A methionine stands at the heart of this binding site, offering a flexible, hydrophobic side chain near the start of a helix. It belongs to an HPr family phosphocarrier protein from Alphaproteobacteria, our target for a 93-residue minibinder.

Target sequence: MVLKCDLEIINEKGLHARASAKFVEIVEQHDSEVEVSFDGLTVAGDSIMGLLTLAASMGSIISLEIFGDDAKELKLALETLVAEKFYEES

Starting binder: SVDVDFKQFLKDFWKDYLEEVKKNPKKERIPRQDFLDFIADSLFEKNPDFDRQSPSMKKFAKIMDNEFKKAEKKEILTLEDKEKLVQKIIKQL

Computed backbone of the complex, before any changes:
Amino acid sequence: MVLKCDLEIINEKGLHARASAKFVEIVEQHDSEVEVSFDGLTVAGDSIMGLLTLAASMGSIISLEIFGDDAKELKLALETLVAEKFYEES
Amino acid sequence: SVDVDFKQFLKDFWKDYLEEVKKNPKKERIPRQDFLDFIADSLFEKNPDFDRQSPSMKKFAKIMDNEFKKAEKKEILTLEDKEKLVQKIIKQL
């Protein structure tokens, strides 16, 4: 089953290397795959360099497509990560 | 679409980076993720219209991801660490 959601980037630095690394870490902890889209680009959610190419800054809305055995769990974990500003103070 | 010569990009990046470190020696030791951001920012700034989904970019991204993951035990990279990392990536391109 394919799950879809849109997430707004709300941390000041956006989807920079440290934030992307946390995103990838969560993806790697699950048995599901995710594709991330922004501004006409689609990248693998398990690639730090891929996520960086999106150049998704604060205020950007990224689109996720999630596939796999624990896709619901992965979706919730990523929603939480982004909503908590990648656990950055700002 | 414009395609980037990633091997030449990294060679030019490293030359310019060394000049920056000579001007500001405090940059000799920086966090690994800051170094990754510097490389990515330089790539996008110098090549604003390149095809970010080309086969060559996908290869570059895979090599970059792999080499930075291998370095994950080092939170802070020395100048020597950074040179070795860049050289390992160049050799795979």

All structures and outcomes here are computed rather than measured, with each change judged by its predicted interface.

At the start, Phe60, Ala61 and Met64 of binder helix 3 surround that methionine, target Met49. Nearby, binder Asp65 hydrogen-bonds to target Ser47 and the backbone of Ile48 and Met49, while binder Lys69 pairs with target Glu28. Binder helix 2 lies across target Ala17, Leu52 and Thr53, and the following loop reaches target Leu41, Thr42 and Thr53. This design is our first lead.

## Mutant 1: Q53R, A61L, D65E

Together, Q53R, A61L and D65E are predicted to leave the binder holding the target far less tightly. Binder Glu65 keeps the hydrogen bond to target Ser47 but loses those to the backbone, perhaps because its extra methylene carries the carboxylate too far. Binder Leu61 adds contact with target Thr53, and Arg53, in the binder loop, moves its backbone hydrogen bond from target Thr42 to Asp39. The salt bridge to target Glu28 also disappears. We cannot assign the loss to any one change.

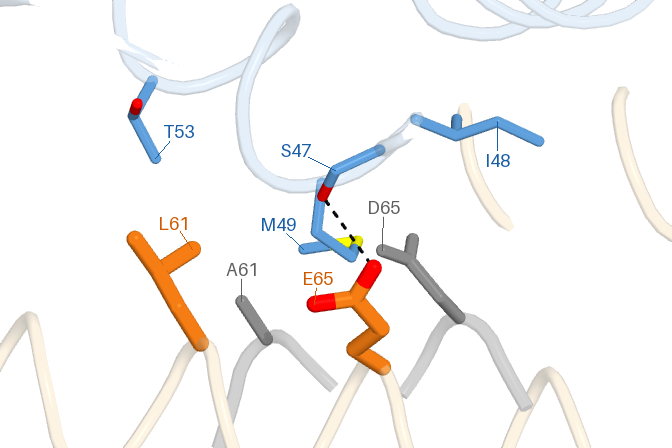
D65E and A61L near target Ser47, Ile48, Met49 and Thr53, with old side chains gray, new ones orange and target residues blue. In every panel, a dashed line is a polar contact in that particular model; the description keeps to bonds found in a majority of the models.

## Mutant 2: D37N, Q53T, K69N

What the D37N, Q53T, K69N mutant does to predicted binding, relative to the current lead, is reduce it sharply. On helix 2, binder Asn37 preserves the aspartate's hydrogen bond to the target Ala17 backbone. However, binder Thr53 loses the bond to target Thr42, and neutral binder Asn69 cannot form a salt bridge with target Glu28. These polar losses may outweigh the packing gained along helix 2.

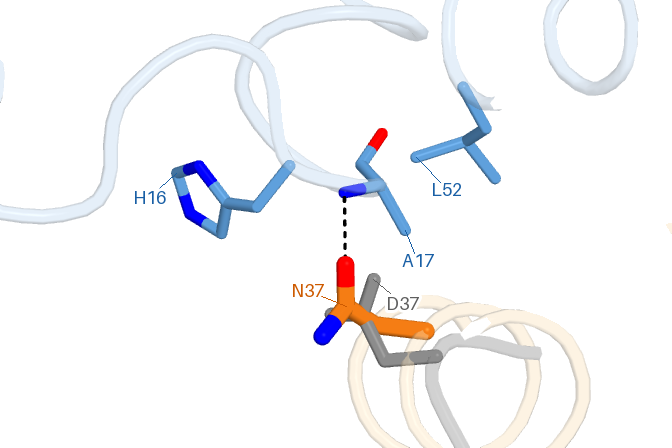
D37N with target His16, Ala17 and Leu52.

## Mutant 3: A61L, D65S, E75R

Here's the takeaway for A61L, D65S and E75R: predicted binding deteriorates badly. In the lead, binder Ala61 and Asp65 both meet target Met49, while Glu75, in a binder loop, only grazes target Arg18. The mutant cannot be placed reliably on the target, so we have no new contacts to interpret.

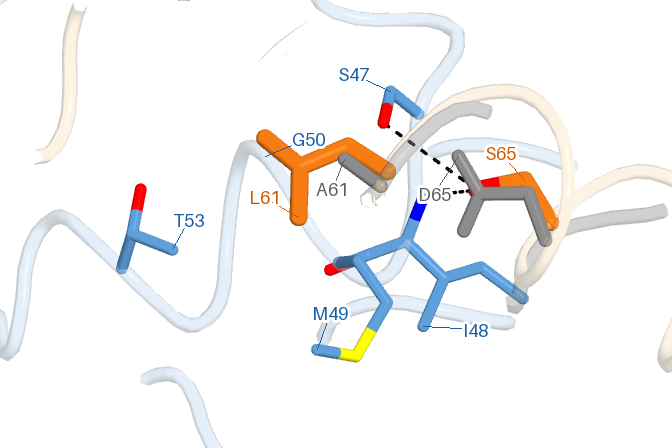
D65S and A61L with target Ser47, Ile48, Met49 and Thr53.

## Mutant 4: D65N

D65N alone is expected to leave the binder gripping the target far less tightly. No dependable bound arrangement emerges, but the chemistry is instructive. Asparagine is about the size of aspartate, yet it lacks the charge and replaces an acceptor oxygen with a donor group. Backbone NH groups at the start of a helix, where target Ile48 and Met49 sit, welcome a carboxylate, which is plausibly what binder Asp65 supplies.

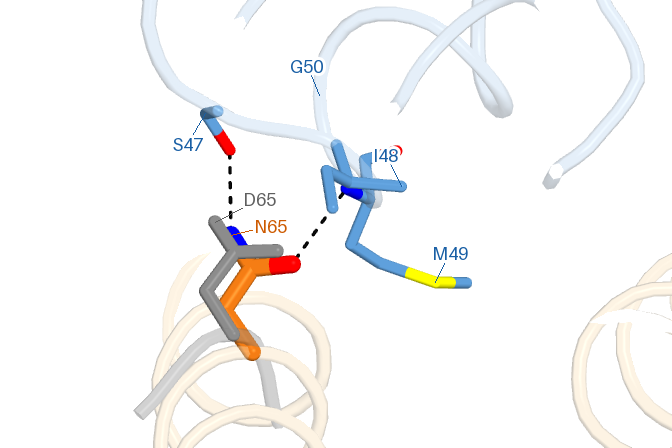
D65N with target Ser47, Ile48, Met49 and Gly50.

## Mutant 5: A61W

What A61W does to modelled binding is reduce it. Alanine at this helix 3 position touches only target Met49, whereas tryptophan also reaches target Val43, Gly50 and Thr53. Meanwhile, binder Asp65 loses its packing against target Met49. The large ring may disturb its neighbor's fit: more contact need not mean a better interface.

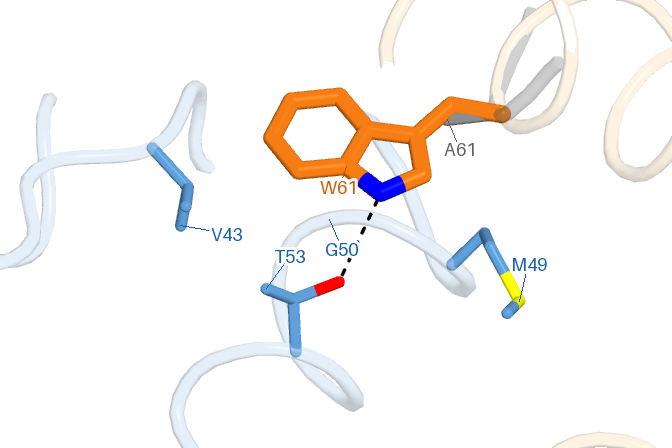
A61W with target Val43, Met49, Gly50 and Thr53.

## Mutant 6: D37L, Q53D, E75K

The takeaway for D37L, Q53D and E75K is that computed binding deteriorates greatly. The side chain of binder Leu37 still touches target Ala17 but cannot hydrogen-bond to it. Binder Asp53 loses the bond to target Thr42, and binder Lys75 finds no lasting partner. The binder also shifts, breaking the bond from its Asp65 to the target Ile48 backbone. Lost backbone recognition is a reasonable explanation for the combined result.

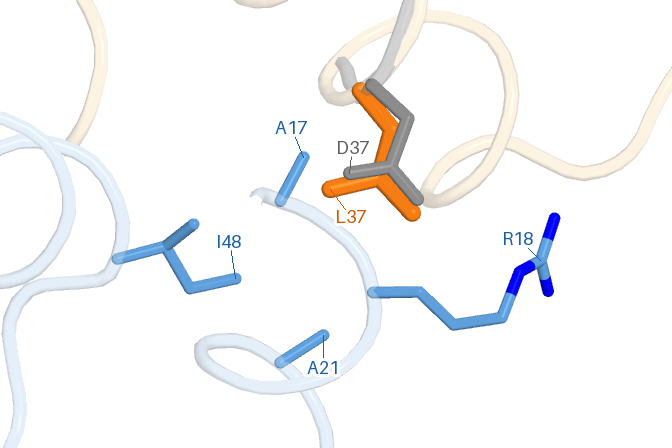
D37L with target Ala17, Arg18, Ala21 and Ile48, the old binder overlaid on the new pose.

## Mutant 7: A61S

By prediction, A61S leaves the binder holding the target about as tightly as before. Binder Ser61 rests against target Met49 just as alanine does, suggesting that there is room for a small hydroxyl. The starting design remains the current lead.

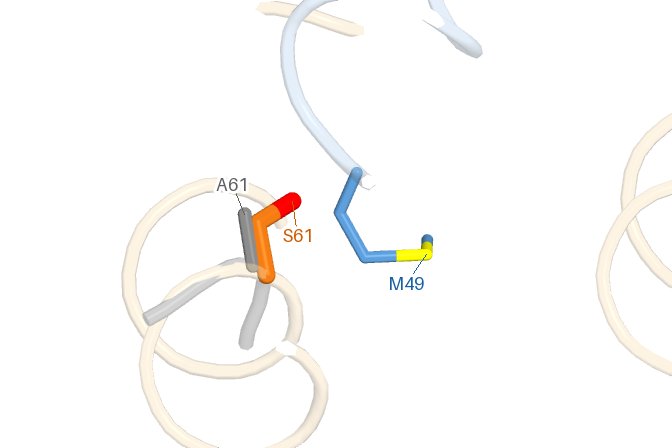
A61S beside target Met49.

## Mutant 8: P31V, A61K, K69Y

What P31V, A61K and K69Y do to predicted binding is cut it severely. Binder Tyr69 trades the salt bridge with target Glu28 for a hydrogen bond to the target Asp46 backbone. Binder Lys61 extends to target Gly50, and Val31, in a binder loop, loses proline's faint contact with target Arg18. The binder settles differently, and its Asp37 and Gln53 lose their bonds to the target backbone. The new contacts apparently do not compensate.

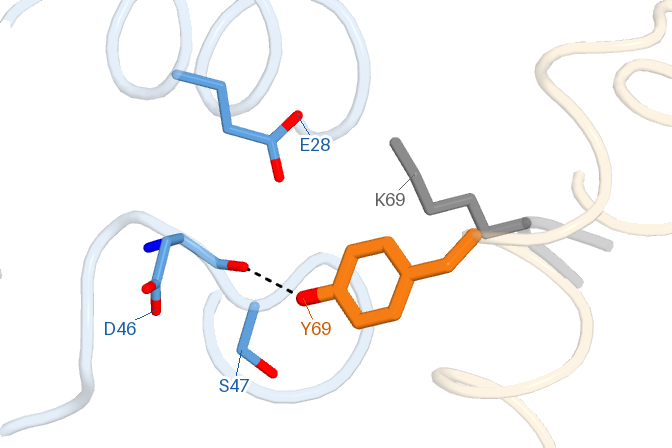
K69Y with target Glu28, Asp46 and Ser47.

## Mutant 9: E19K, A40V, A61S

Here's the takeaway for E19K, A40V and A61S: predicted binding improves. On helix 2, binder Ala40 scarcely reaches target Leu52, but valine's extra methyl groups meet both target Leu52 and Met49. Filling that hydrophobic gap is an attractive explanation, since A61S alone is neutral and binder position 19, on helix 1, has no stable target contact before or after. Still, A40V is not tested alone, and the charge reversal could matter at a distance. All three changes carry forward into the current lead.

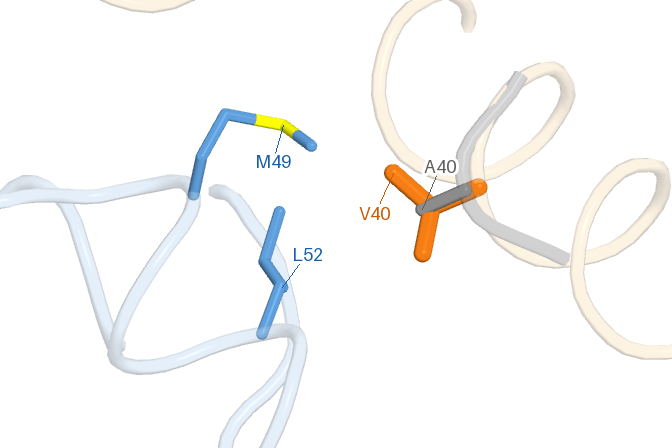
A40V with target Met49 and Leu52.

## Mutant 10: L36V, F44V, R52M

L36V, F44V and R52M are expected to leave the binder attached far less tightly. Both valines on helix 2 seem too short: binder position 36 loses target Ala17 and Leu52, and position 44 loses target Thr53. In the loop, binder Met52 still touches target Thr53 but lacks arginine's hydrogen bond to its backbone. The lead's links from binder Asp37 to target His16 and from binder Glu75 to target Arg18 vanish too.

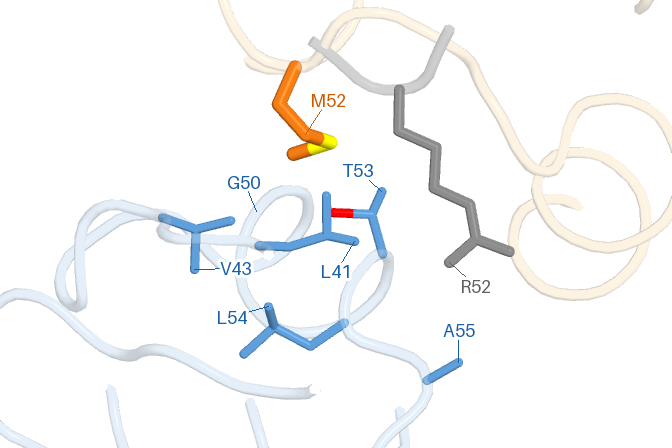
R52M with target Leu41, Val43, Thr53 and Leu54.

## Mutant 11: L36I, S61F, M64L

Relative to the current lead, what L36I, S61F and M64L do to modelled binding is reduce it drastically. The original binder residues contact target Ala17 and Leu52 from position 36, and target Met49 from positions 61 and 64. Crowding by binder Phe61 would fit the earlier tryptophan result, but the mutant's placement is too uncertain to show a cause.

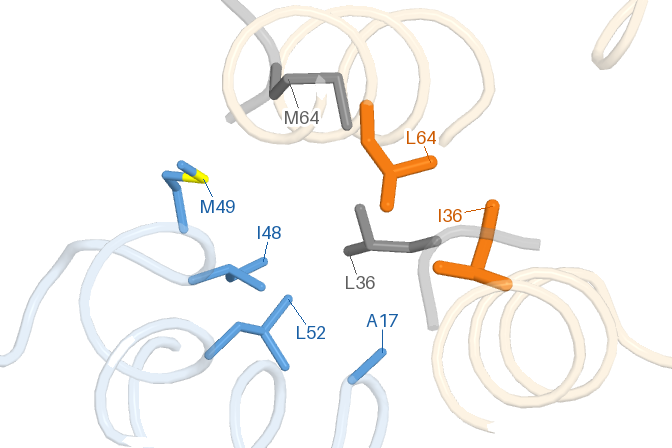
L36I and M64L with target Ala17, Ile48, Met49 and Leu52.

## Mutant 12: F44T

For F44T, the takeaway is that predicted binding deteriorates. Binder Phe44 reaches from helix 2 to target Thr53, whereas threonine makes no persistent contact. The hydrogen bond from binder Asp37 to target His16 is also lost. Spanning this gap seems to take a large side chain.

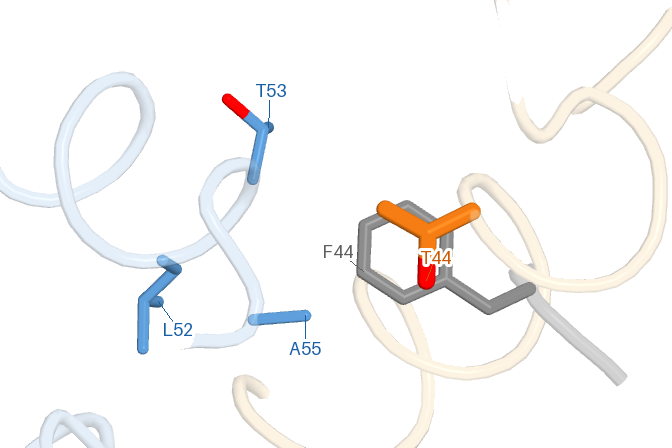
F44T with target Leu52, Thr53 and Ala55.

## Mutant 13: S61Y

S61Y is predicted to leave the binder holding on far less tightly. Like serine, binder Tyr61 contacts target Met49. Elsewhere, binder Met57 gains contact with target Thr53, and binder Glu75 loses its salt bridge to target Arg18. These differences hardly explain so large a drop, though the result again suggests that bulk fits poorly at binder position 61.

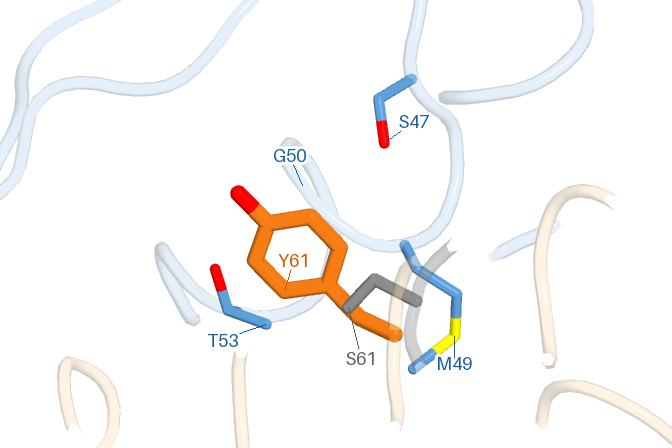
S61Y with target Ser47, Met49, Gly50 and Thr53.

## Mutant 14: L36W

What L36W does to computed binding is reduce it steeply. Binder Leu36 nestles against target Ala17 and Leu52, but the larger tryptophan only brushes target Ala17 and Met49. Target Arg18 switches its salt bridge from binder Glu75 to Asp34. The rigid indole probably cannot fit the space that leucine occupies.

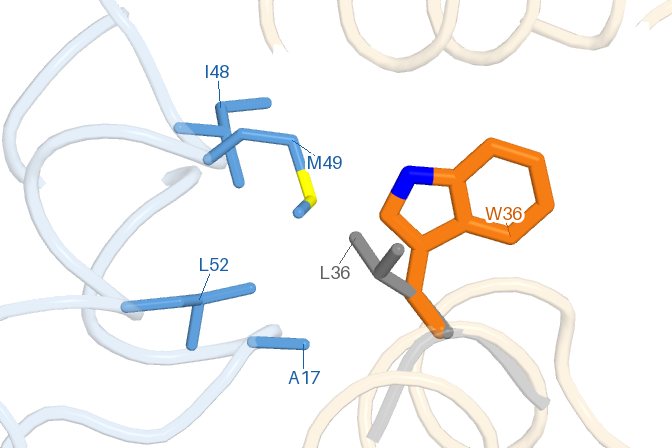
L36W with target Ala17, Ile48, Met49 and Leu52.

## Mutant 15: D37E, R52F, D65Q

Here's the takeaway for D37E, R52F and D65Q: expected binding deteriorates severely. Each replaced binder residue hydrogen-bonds to the target backbone in the lead, and the mutant yields no trustworthy complex. Removing the charge at binder position 65 echoes D65N, although the other changes may contribute.

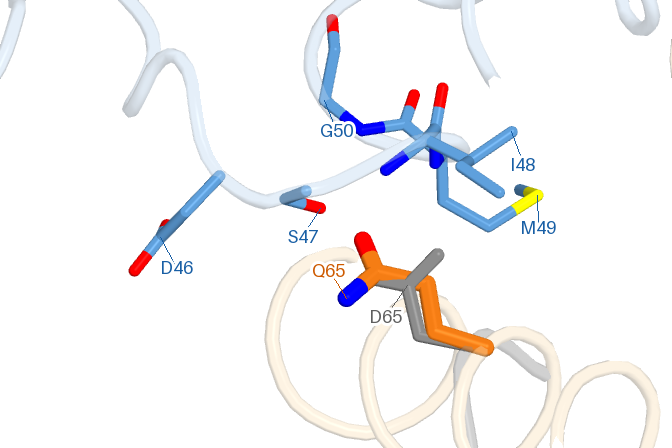
D65Q with target Asp46, Ser47, Ile48 and Met49, the mutant overlaid on the earlier design's pose.

## Mutant 16: Q33L

By prediction, Q33L leaves the binder holding the target more tightly. At this helix 2 position, glutamine and leucine both lie against target Ala17 and Arg18. Leucine may better match the alanine's methyl group and the hydrocarbon stem of the arginine: even a charged residue offers nonpolar surface. The gain comes despite losing the salt bridge from binder Glu75 to target Arg18. Q33L joins the current lead.

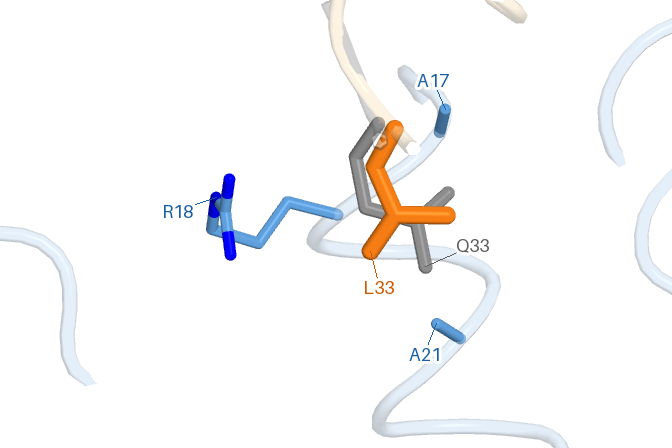
Q33L with target Ala17, Arg18 and Ala21.

## Mutant 17: F60E

What F60E does to predicted binding is weaken it. Binder Phe60, on helix 3, lies against target Met49, a favorable pairing of aromatic ring and thioether, while glutamate fails to maintain contact. New interactions with target Ala21 and Thr42 apparently cannot make up for uncovering part of the methionine.

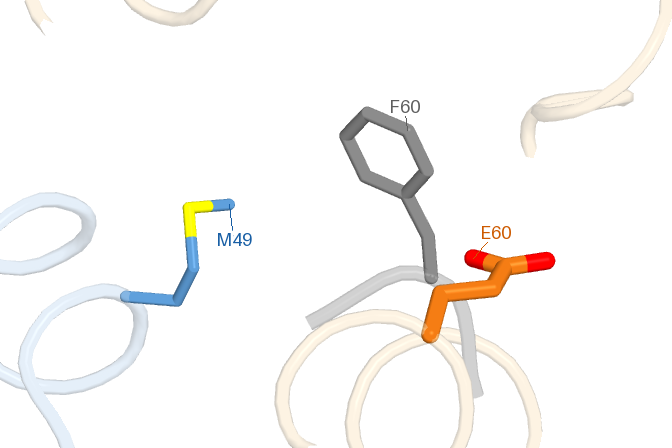
F60E beside target Met49.

## Mutant 18: L36Q

The takeaway for L36Q is that modelled binding holds roughly steady. Binder Gln36 keeps contact with target Leu52 but gives up Ala17, while binder Leu33 picks up target Ala21. Set beside L36W, this suggests that size and flexibility matter more here than strict hydrophobicity. The change is not carried forward.

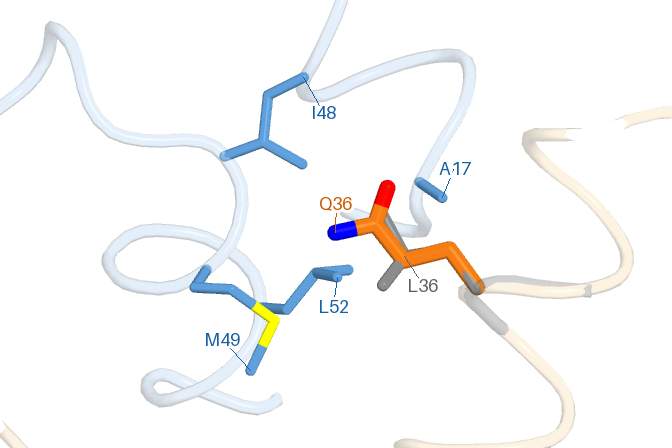
L36Q with target Ala17, Ile48, Met49 and Leu52.

## What the target asks of a binder

The best design overall is mutant 16, which carries E19K, Q33L, A40V and A61S. Its interface is confidently modelled, and its predicted binding is far better than that of the starting design.

Final binder: SVDVDFKQFLKDFWKDYLKEVKKNPKKERIPRLDFLDFIVDSLFEKNPDFDRQSPSMKKFSKIMDNEFKKAEKKEILTLEDKEKLVQKIIKQL

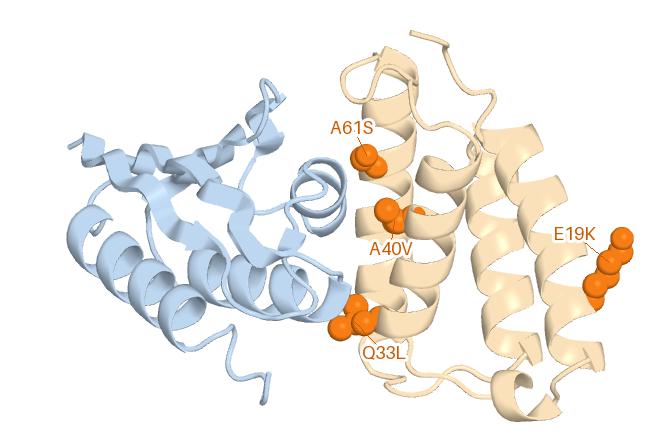
The whole final complex, with the target pale blue, the binder pale orange and side chains that differ from the start shown as orange spheres.

The predictions favor nonpolar cover for target Met49, Leu52 and Thr53, supplied by binder Val40, Phe44, Phe60 and Met64. Single changes support both phenylalanines, while the case for valine comes from a combined mutant. Against target Ala17 and Arg18, leucine is preferred to glutamine at binder position 33. Binder position 36 accepts medium-sized leucine or glutamine, and position 61 does best with small alanine or serine.

Among polar contacts, the clearest preference is for binder Asp65, whose short, charged side chain meets target Ser47 and the backbone of Ile48 and Met49. Binder Asp37 and Arg52 also bond to the target backbone, and binder Lys69 pairs with target Glu28. These seem worth keeping, though none is tested alone.

The predictions argue against neutralizing binder Asp65, replacing Phe44 or Phe60 with smaller polar residues, and placing large rings at binder positions 36 or 61. They favor a binder that keeps its hydrogen bonds to the target backbone and fills the neighboring hydrophobic space without crowding it.